The target was coiled-coil-helix-coiled-coil-helix domain-containing protein 7 from Arthropoda, possibly represented by a single domain.

Target sequence: MSVTRESLRNSKELENNPCLKEQKLSFKCLDHNAYDAEKCEVFFQNYKNCKDFWSKVQKDRRRAGKTPLLPPLSERDAIKAEYMKTKPNQ

Starting nanobody, numbered sequentially along the chain rather than by an antibody scheme: DVQLVESGGGLVHPGGSLRLSCAASGRISSTYDMGWFRQAPGKDREFVAAILWKSGNTYYADSVQGRFTISRDNDKNSVYLQMNSLKPEDTAVYYCAATRGRGFQLTSDFKDYWGRGTQVTVSS

Backbone model:
């Protein structure tokens, strides 16, 4: 019961935040390094790069008339692979 | 045009050490974030270590923290990975990678340049 409810909550968080893993890694780094932000710089930039990427994806989808603007979980890996081939120009 | 060439791989017994080198053409080690990634057969390429070009700060995957050390020598335009206390689970092809800007530094996504890889085998 509790495991099922936790799984549903995690799925909902991922659906709304495509950078959840990157965000949690940044917080974990701060916790493990006594909040020394200098030691966590790459994690912060990794999170920012993730946010910038999905922001560009959403802008492209709006221009193409696609919904939902934030792609569903099942499509995200394919979308990342396509952008890697051409690298987004924003 | 940038090329990355890894060297220093080989066969070593568990608990042993190896030092990998990544030689770059151009001034890449002082203008790009550099990293090491590895790929075991049948698995995805995974992050091992990174060094940021501007700050020089270093970062490691949990599985190698405390055993591996990334460093650079900007005069030789090279990046190194000192691997100590090697385990069979460290067996993989190790790749040097460089990125500027737009990518995820802790993933294989968005890397501008990759080396050809060097094999590391840890076996009895």
């Amino acid at each position: 019961m509790s495991v099922t409810r936790e799984s549903l909550r995690n799925s909902k968080e991922l659906e709304n935040n495509p950078c959840l893993k990157e965000q949690k890694l940044s917080f974990k780094c701060l916790d493990h390094n006594a909040y020394d932000a200098e030691k966590c710089e790459v994690f912060f930039q990794n999170y920012k790069n993730c946010k910038d990427f999905w922001s560009k994806v959403q802008k492209d989808r709006r221009r193409a008339g696609k919904t939902p603007l934030l792609p569903p979980l099942s499509e995200r890996d394919a979308i990342k692979a396509e952008y890697m081939k051409t690298k987004p120009n924003q | 045009d940038v090329q990355l060439v890894e060297s220093g791989g080989g066969l070593v017994h568990p608990g042993g050490s190896l030092r990998l080198s990544c030689a770059a053409s151009g001034r890449i080690s002082s203008t790009y974030d550099m990293g090491w990634f590895r790929q075991a057969p049948g698995k995805d390429r995974e992050f091992v270590a990174a060094i940021l070009w501007k700050s020089g700060n270093t970062y490691y995957a949990d599985s190698v923290q405390g055993r591996f050390t990334i460093s650079r020598d900007n005069d030789k335009n090279s990046v190194y990975l000192q691997m100590n206390s090697l385990k069979p689970e460290d067996t993989a092809v190790y790749y040097c990678a460089a990125t500027r800007g737009r990518g995820f530094q802790l993933t294989s996504d968005f890397k501008d340049y990759w080396g050809r890889g060097t094999q590391v085998t840890v076996s009895s």

All structures and effects on binding described here came from computational prediction, not from laboratory measurement.

The first mutant, L52V+L106Q+K111I, changed one residue in the binder's CDR2 and two in CDR3. The starting design had no reliable placement on the target, so the old residues had no assignable contacts. The mutant was predicted to bind worse and also lacked a dependable pose, leaving no contacts to explain the loss. The starting sequence remained the working design.

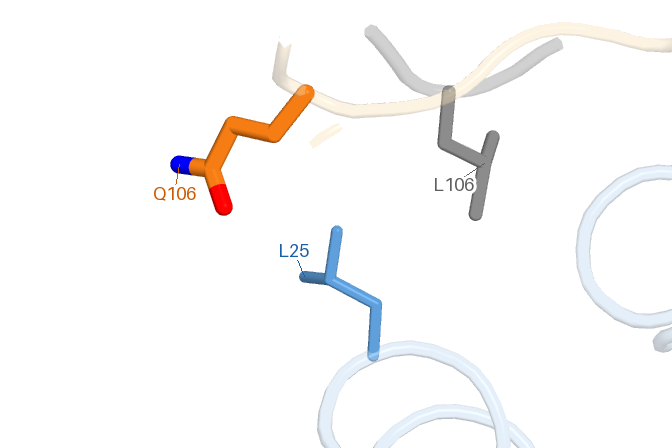
L106Q near the target's Leu25, with the old binder laid onto the new pose, the old side chain in gray, the new one in orange and target residues in blue. Only one of the repeated predictions is pictured each time, with dashes for its possible hydrogen bonds; only those that persist from model to model count as bonds in the text.

G103D+F104L+D112Y altered three CDR3 residues, none with known partners, by adding an acid, shrinking an aromatic side chain and replacing another acid with a ring. It ranked lower than the start. Its placement was uncertain too, and no single mutation could be blamed.

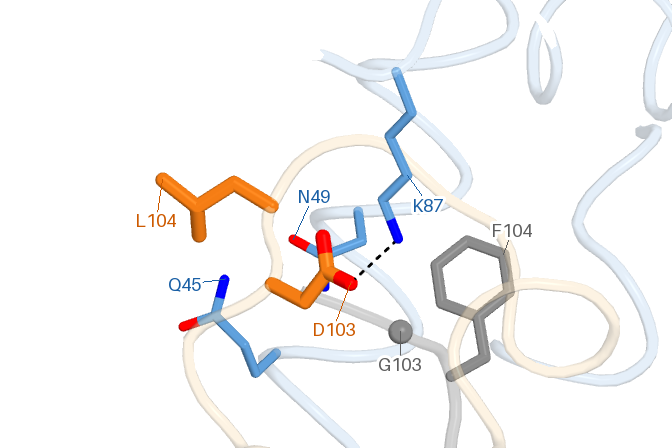
F104L and G103D with the target's Gln45, Asn49 and Lys87, the old binder overlaid on the new pose.

D33N+W53G+Q105F touched all three binder loops, removing a charge from CDR1 and a large ring from CDR2 while adding a ring to CDR3. The old residues again had no established contacts. The modelled interaction got weaker, and with no trustworthy pose the cause stayed unknown.

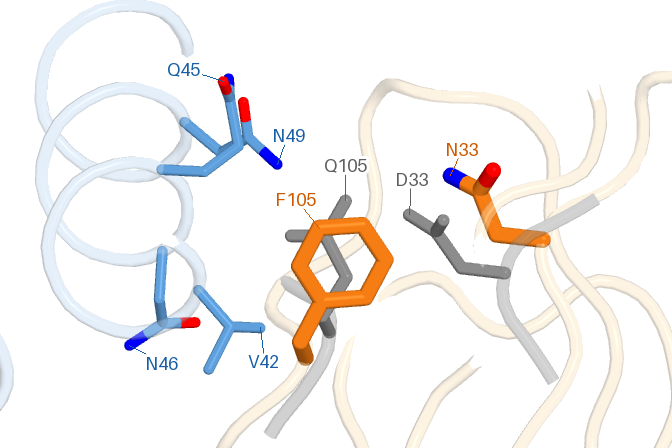
Q105F and D33N with the target's Val42, Gln45, Asn46 and Asn49.

D112Y was then tested alone, replacing a CDR3 aspartate that had no identified partner. It was predicted to impair binding. The pose remained unresolved, so the mutant showed that aspartate was preferred to tyrosine in this background without showing why.

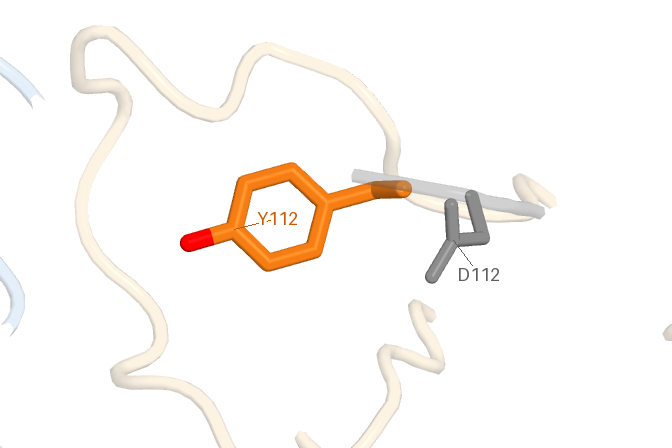
D112Y, with the old binder laid onto the new pose and no target residue close enough to be drawn.

D109E lengthened another CDR3 acid with undefined contacts by one methylene group. The mutant was predicted to bind more weakly and still had no reliable placement. Since the charge was unchanged, side-chain length or an effect on loop shape may have mattered.

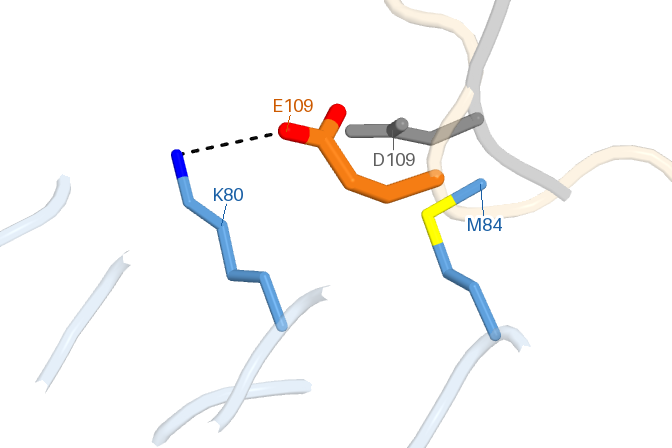
D109E with the target's Lys80 and Met84.

L52K+D109N+D112E put a positive charge into CDR2, neutralized one CDR3 acid and lengthened the other, all at positions without known partners. This combination ranked below the working design. It gave no credible pose from which to separate the three effects.

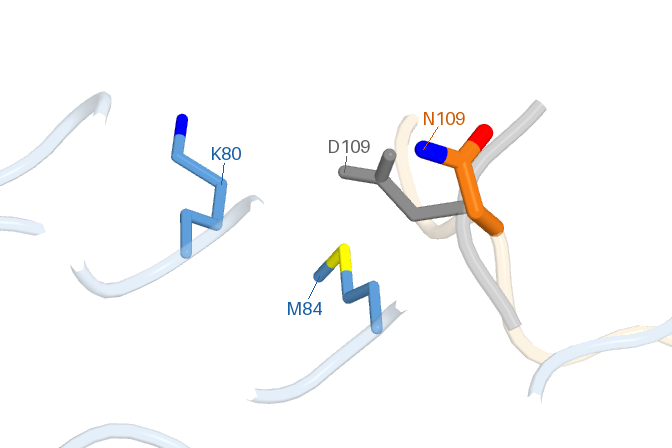
D109N with the target's Lys80 and Met84.

S55A+Q105F+L106Y removed a hydroxyl from CDR2 and placed two neighboring aromatic rings in CDR3, where the old contacts were likewise undefined. It was predicted to bind worse. The added aromatic surface did not settle the nanobody onto a site, and the working design was still the starting sequence.

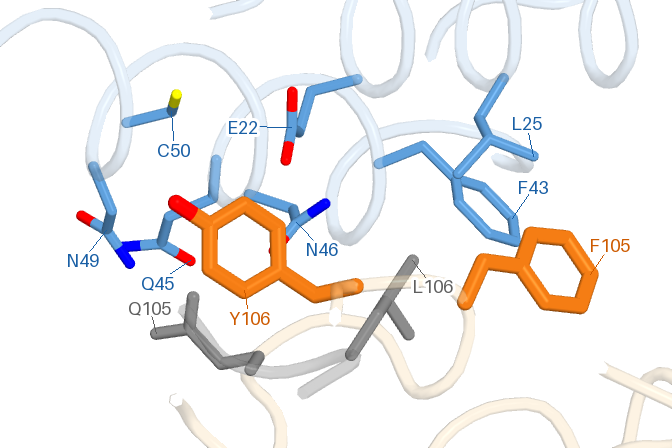
L106Y and Q105F with target residues including Glu22, Leu25, Phe43, Asn46 and Asn49.

Y59G removed the whole side chain of a CDR2 tyrosine that had no assignable contacts. This was predicted to improve binding greatly, and the mutant became the working design. The nanobody now had a defined pose, in which Gly59 only grazed the target's Val42 and Phe43. Glycine contributed almost no contact itself, so the likely explanation was that the tyrosine ring had obstructed the approach to this hydrophobic stretch of helix. Extra backbone flexibility could also have helped.

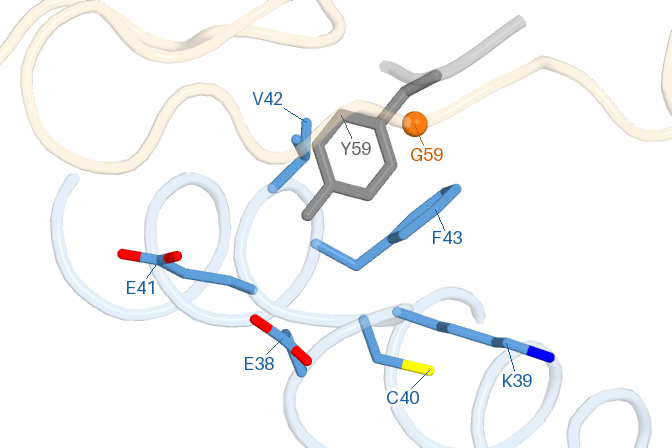
Y59G with the target's Glu38 through Phe43.

Q105R, made on the Y59G background, replaced a CDR3 glutamine that rested against the target's Gln45 and Asn46 and formed two hydrogen bonds with Asn46. The mutant was predicted to bind more tightly and was carried forward. The pose shifted, and Arg105 formed a salt bridge with the target's Glu22, hydrogen-bonded to Asn46 and lay against Asn46, Asn49 and Cys50. The binder's Phe104 moved its packing from the target's Asn49 and Cys50 to Val42, and took over from Gly103 in making a backbone hydrogen bond to Asn49. Arginine probably suited the site because its long stem could lie along the helix while its charged tip reached an acid that glutamine had not engaged.

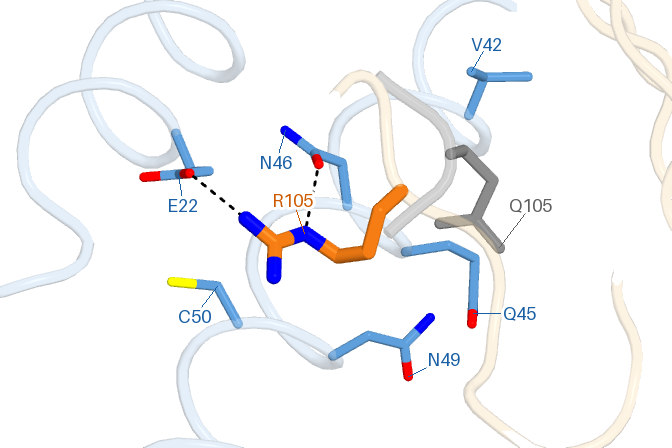
Q105R with the target's Glu22, Val42, Gln45, Asn46, Asn49 and Cys50.

G59D+F104L+L106Q changed three residues facing the same target helix. Gly59 had lightly touched the target's Val42 and Phe43, Phe104 had packed against Val42, and Leu106 against Phe43 and Asn46. The backbones of Phe104 and Leu106 also hydrogen-bonded to the target's Asn49 and Asn46, respectively. The modelled interaction became much weaker, and the defined pose was lost. Putting a charge and a polar amide beside a hydrophobic patch while shrinking a ring that covered it was a plausible cause, though the individual effects could not be separated.

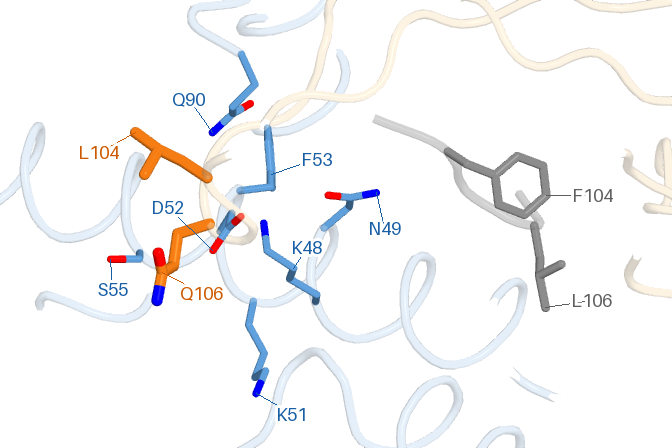
L106Q and F104L with target residues including Lys48, Asn49, Asp52 and Phe53, the mutant laid onto the earlier design's pose.

F104V changed only the CDR3 phenylalanine, which had contacted the target's Val42 and, through its backbone, Asn49. It ranked lower. Val104 merely brushed the target's Val42, Asn46 and Asn49, while the neighboring Arg105 lost its salt bridge to Glu22, its hydrogen bond to Asn46 and its packing on Cys50. New contacts from the binder's Phe47 to the target's Phe43, and from Thr107 to Glu22, did not compensate. The phenylalanine may have helped hold the loop in the shape that positioned Arg105.

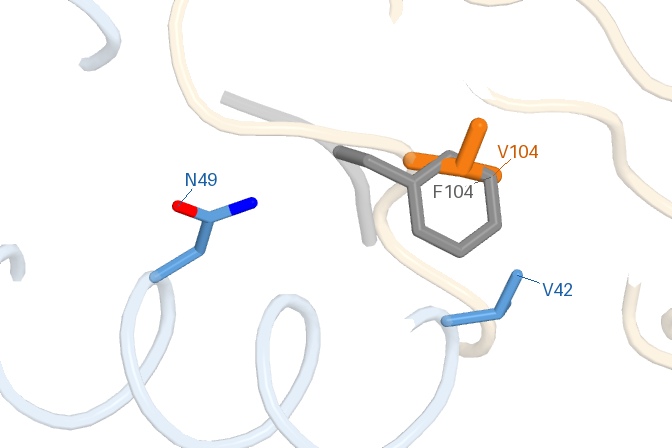
F104V with the target's Val42 and Asn49.

F110Q put a polar amide in place of a CDR3 ring that sat against the target's Phe53 and Met84. The mutation was predicted to impair binding. Gln110 made only glancing contact with the target's Met84 and Gln90. The binder also lost the Phe104 packing on Val42 and the Arg105 hydrogen bond to Asn46, although its Phe47 reached the target's Phe43 and its Gly103 backbone bonded to Asn49. In this background, glutamine seemed a poor substitute for the hydrophobic contact.

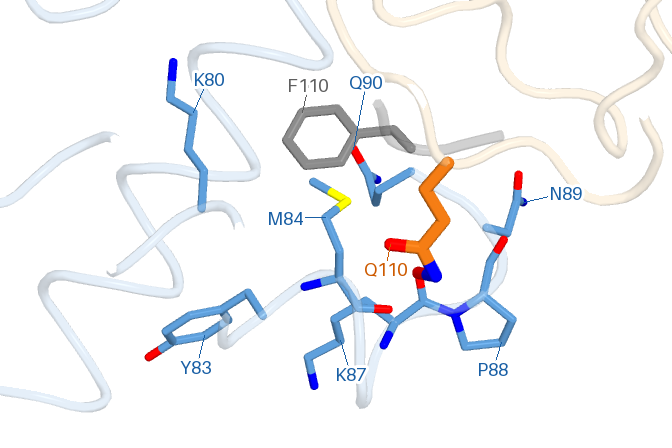
F110Q with target residues including Lys80, Met84, Lys87 and Gln90.

R105N shortened and neutralized the binder residue that paired with the target's Glu22 and contacted Asn46, Asn49 and Cys50. Predicted binding was weaker. The pose moved, Asn105 kept only a faint contact with the target's Asn46, and the binder's Phe104 lost its contacts with Val42 and Asn49. Asparagine could still form hydrogen bonds in principle, so the missing features were probably reach and positive charge.

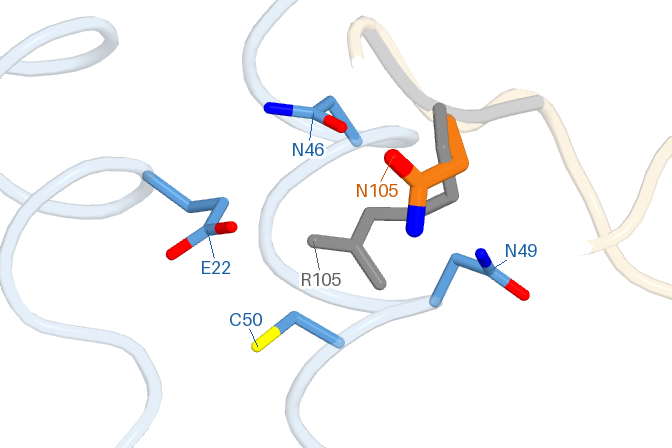
R105N with the target's Glu22, Asn46, Asn49 and Cys50.

R102L replaced a CDR3 arginine that hydrogen-bonded to the target's backbone at Met84 and Thr86 and packed against Pro88. The mutant ranked below the working design. Leu102 lay against the target's Asp52 instead, and the binder's Arg105 lost its hydrogen bond to Asn46. A leucine side chain cannot donate hydrogen bonds and is a poor partner for an acid, which may have accounted for the decline.

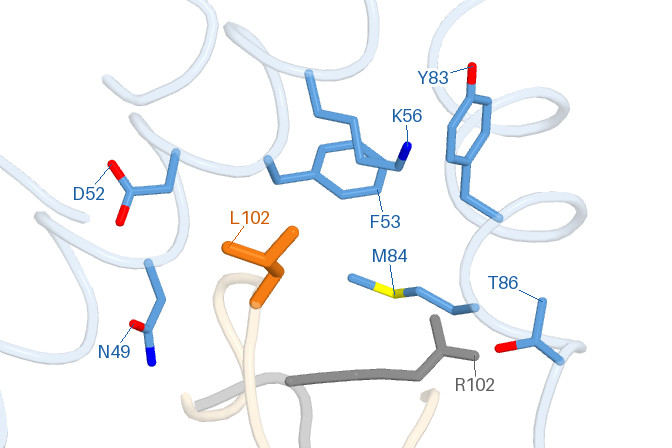
R102L with target residues including Asp52, Phe53, Met84 and Thr86.

R105F exchanged the arginine that reached the target's Glu22, Asn46, Asn49 and Cys50 for an aromatic ring. It was predicted to bind far worse. Phe105 scarcely touched the target's Asn46, and the binder lost the contacts of Leu52 and Ser55 with Glu41 and of Phe104 with Val42. Two framework residues gained contacts, Phe47 with the target's Phe43 and Asp62 with His32, without making up the loss. Together with the glutamine and asparagine results, this suggested that position 105 needed a long, flexible, positive side chain, and that bulk alone would not do.

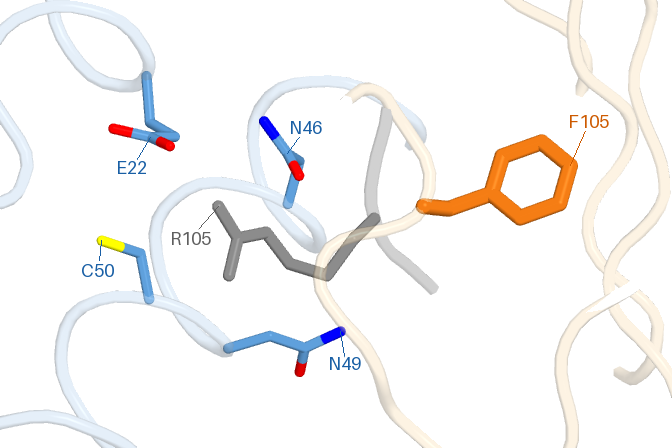
R105F with the target's Glu22, Asn46, Asn49 and Cys50.

L52F enlarged a CDR2 leucine that packed against the target's Glu41 and Val42. The mutant ranked much lower. Yet Phe52 kept both partners and added the target's Gln45, while the binder's Phe47 gained contact with Val42. The contacts did not explain the outcome. A rigid ring may have fitted poorly against this largely polar surface despite touching more of it.

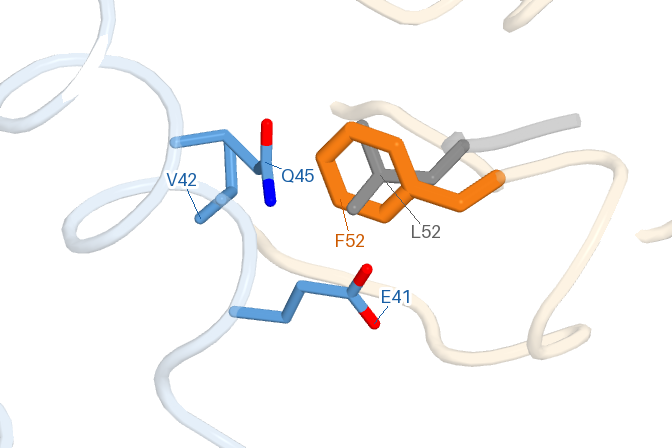
L52F with the target's Glu41, Val42 and Gln45.

R102I placed a beta-branched side chain where arginine had contacted the target's Met84, Thr86 and Pro88. The modelled interaction weakened sharply. Ile102 made only a backbone hydrogen bond to the target's Asn49. The binder's Arg105 again lost its hydrogen bond to Asn46, while Phe47 gained packing on Phe43. Both aliphatic replacements thus pointed to a preference for a long polar side chain at 102, and branching near the backbone may have further constrained the loop.

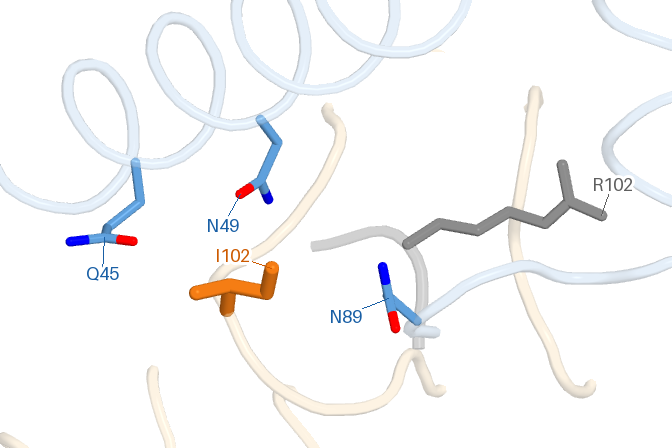
R102I with the target's Gln45, Asn49 and Asn89, the old binder overlaid on the new pose.

G103E+F110Q+K111I changed three CDR3 residues of the working design, which still carried only Y59G+Q105R. Gly103 had just brushed the target's Asn49, Phe110 had packed on Phe53 and Met84, and Lys111 had no persistent partner. The combination was predicted to improve binding, and all three mutations were kept. Glu103 and Ile111 only lightly touched the target's Asn49 and Met84, respectively, while Gln110 packed against Lys80 and Met84. The binder's Asp112 gained a salt bridge to the target's Lys87, and Phe47 packed on Phe43. Against these gains, Phe104 lost its packing on Val42 and Asp109 came close to the target's like-charged Asp77.

Because F110Q alone had ranked lower, the gain apparently depended on one or both accompanying mutations, neither of which was tested singly. Adding an acid and removing a lysine made CDR3 more negative, which may have suited the target's Lys80 and Lys87.

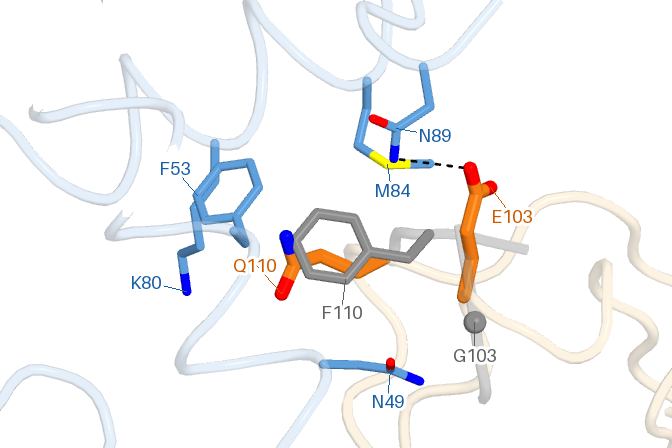
F110Q and G103E with the target's Asn49, Phe53, Lys80, Met84 and Asn89.

The best design overall was Y59G+G103E+Q105R+F110Q+K111I. It was predicted to bind far better than the starting nanobody, with a confidently modelled interface.

Final sequence: DVQLVESGGGLVHPGGSLRLSCAASGRISSTYDMGWFRQAPGKDREFVAAILWKSGNTGYADSVQGRFTISRDNDKNSVYLQMNSLKPEDTAVYYCAATRGREFRLTSDQIDYWGRGTQVTVSS

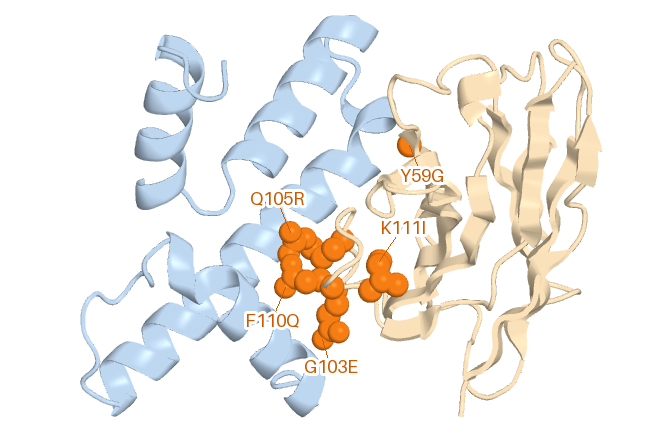
The whole final complex, with the target in pale blue, the binder in pale orange and side chains that differ from the start as orange spheres.

Overall, the predictions favored a binder that fitted closely against the target's helix from Glu38 to Cys50. The target's Val42 and Phe43 were covered by nonpolar binder residues at Phe47, Ala50, Leu52 and Leu106, with glycine at 59 apparently leaving room. Polar side chains lined this patch: the binder's Ser55 and Asn57 hydrogen-bonded to the target's Glu41, and Asp33 to Gln45. The CDR3 backbone bonded to the target's Asn49 at positions 102 and 104, and to Asn46 at 106. Several of these residues were never varied alone, so their roles rested on the modelled structure.

Around that core, the predictions favored complementary charges. The clearest case was the binder's Arg105 reaching the target's Glu22. The binder's Asp62, Asp109 and Asp112 also paired with the target's Lys28, Lys80 and Lys87, respectively, although like charges remained close between binder Asp109 and target Asp77, and between binder Arg100 and target Lys87. Arginine was preferred at 102 and phenylalanine at 104, even though both made mainly backbone contacts in the final complex, which left their side-chain roles uncertain.

The predictions disfavored tyrosine at 59, phenylalanine at 52, valine at 104, aliphatic residues at 102 and neutral residues at 105. Glutamine at 110 was favored over phenylalanine only in the company of Glu103 and Ile111, so those three were best treated as a set.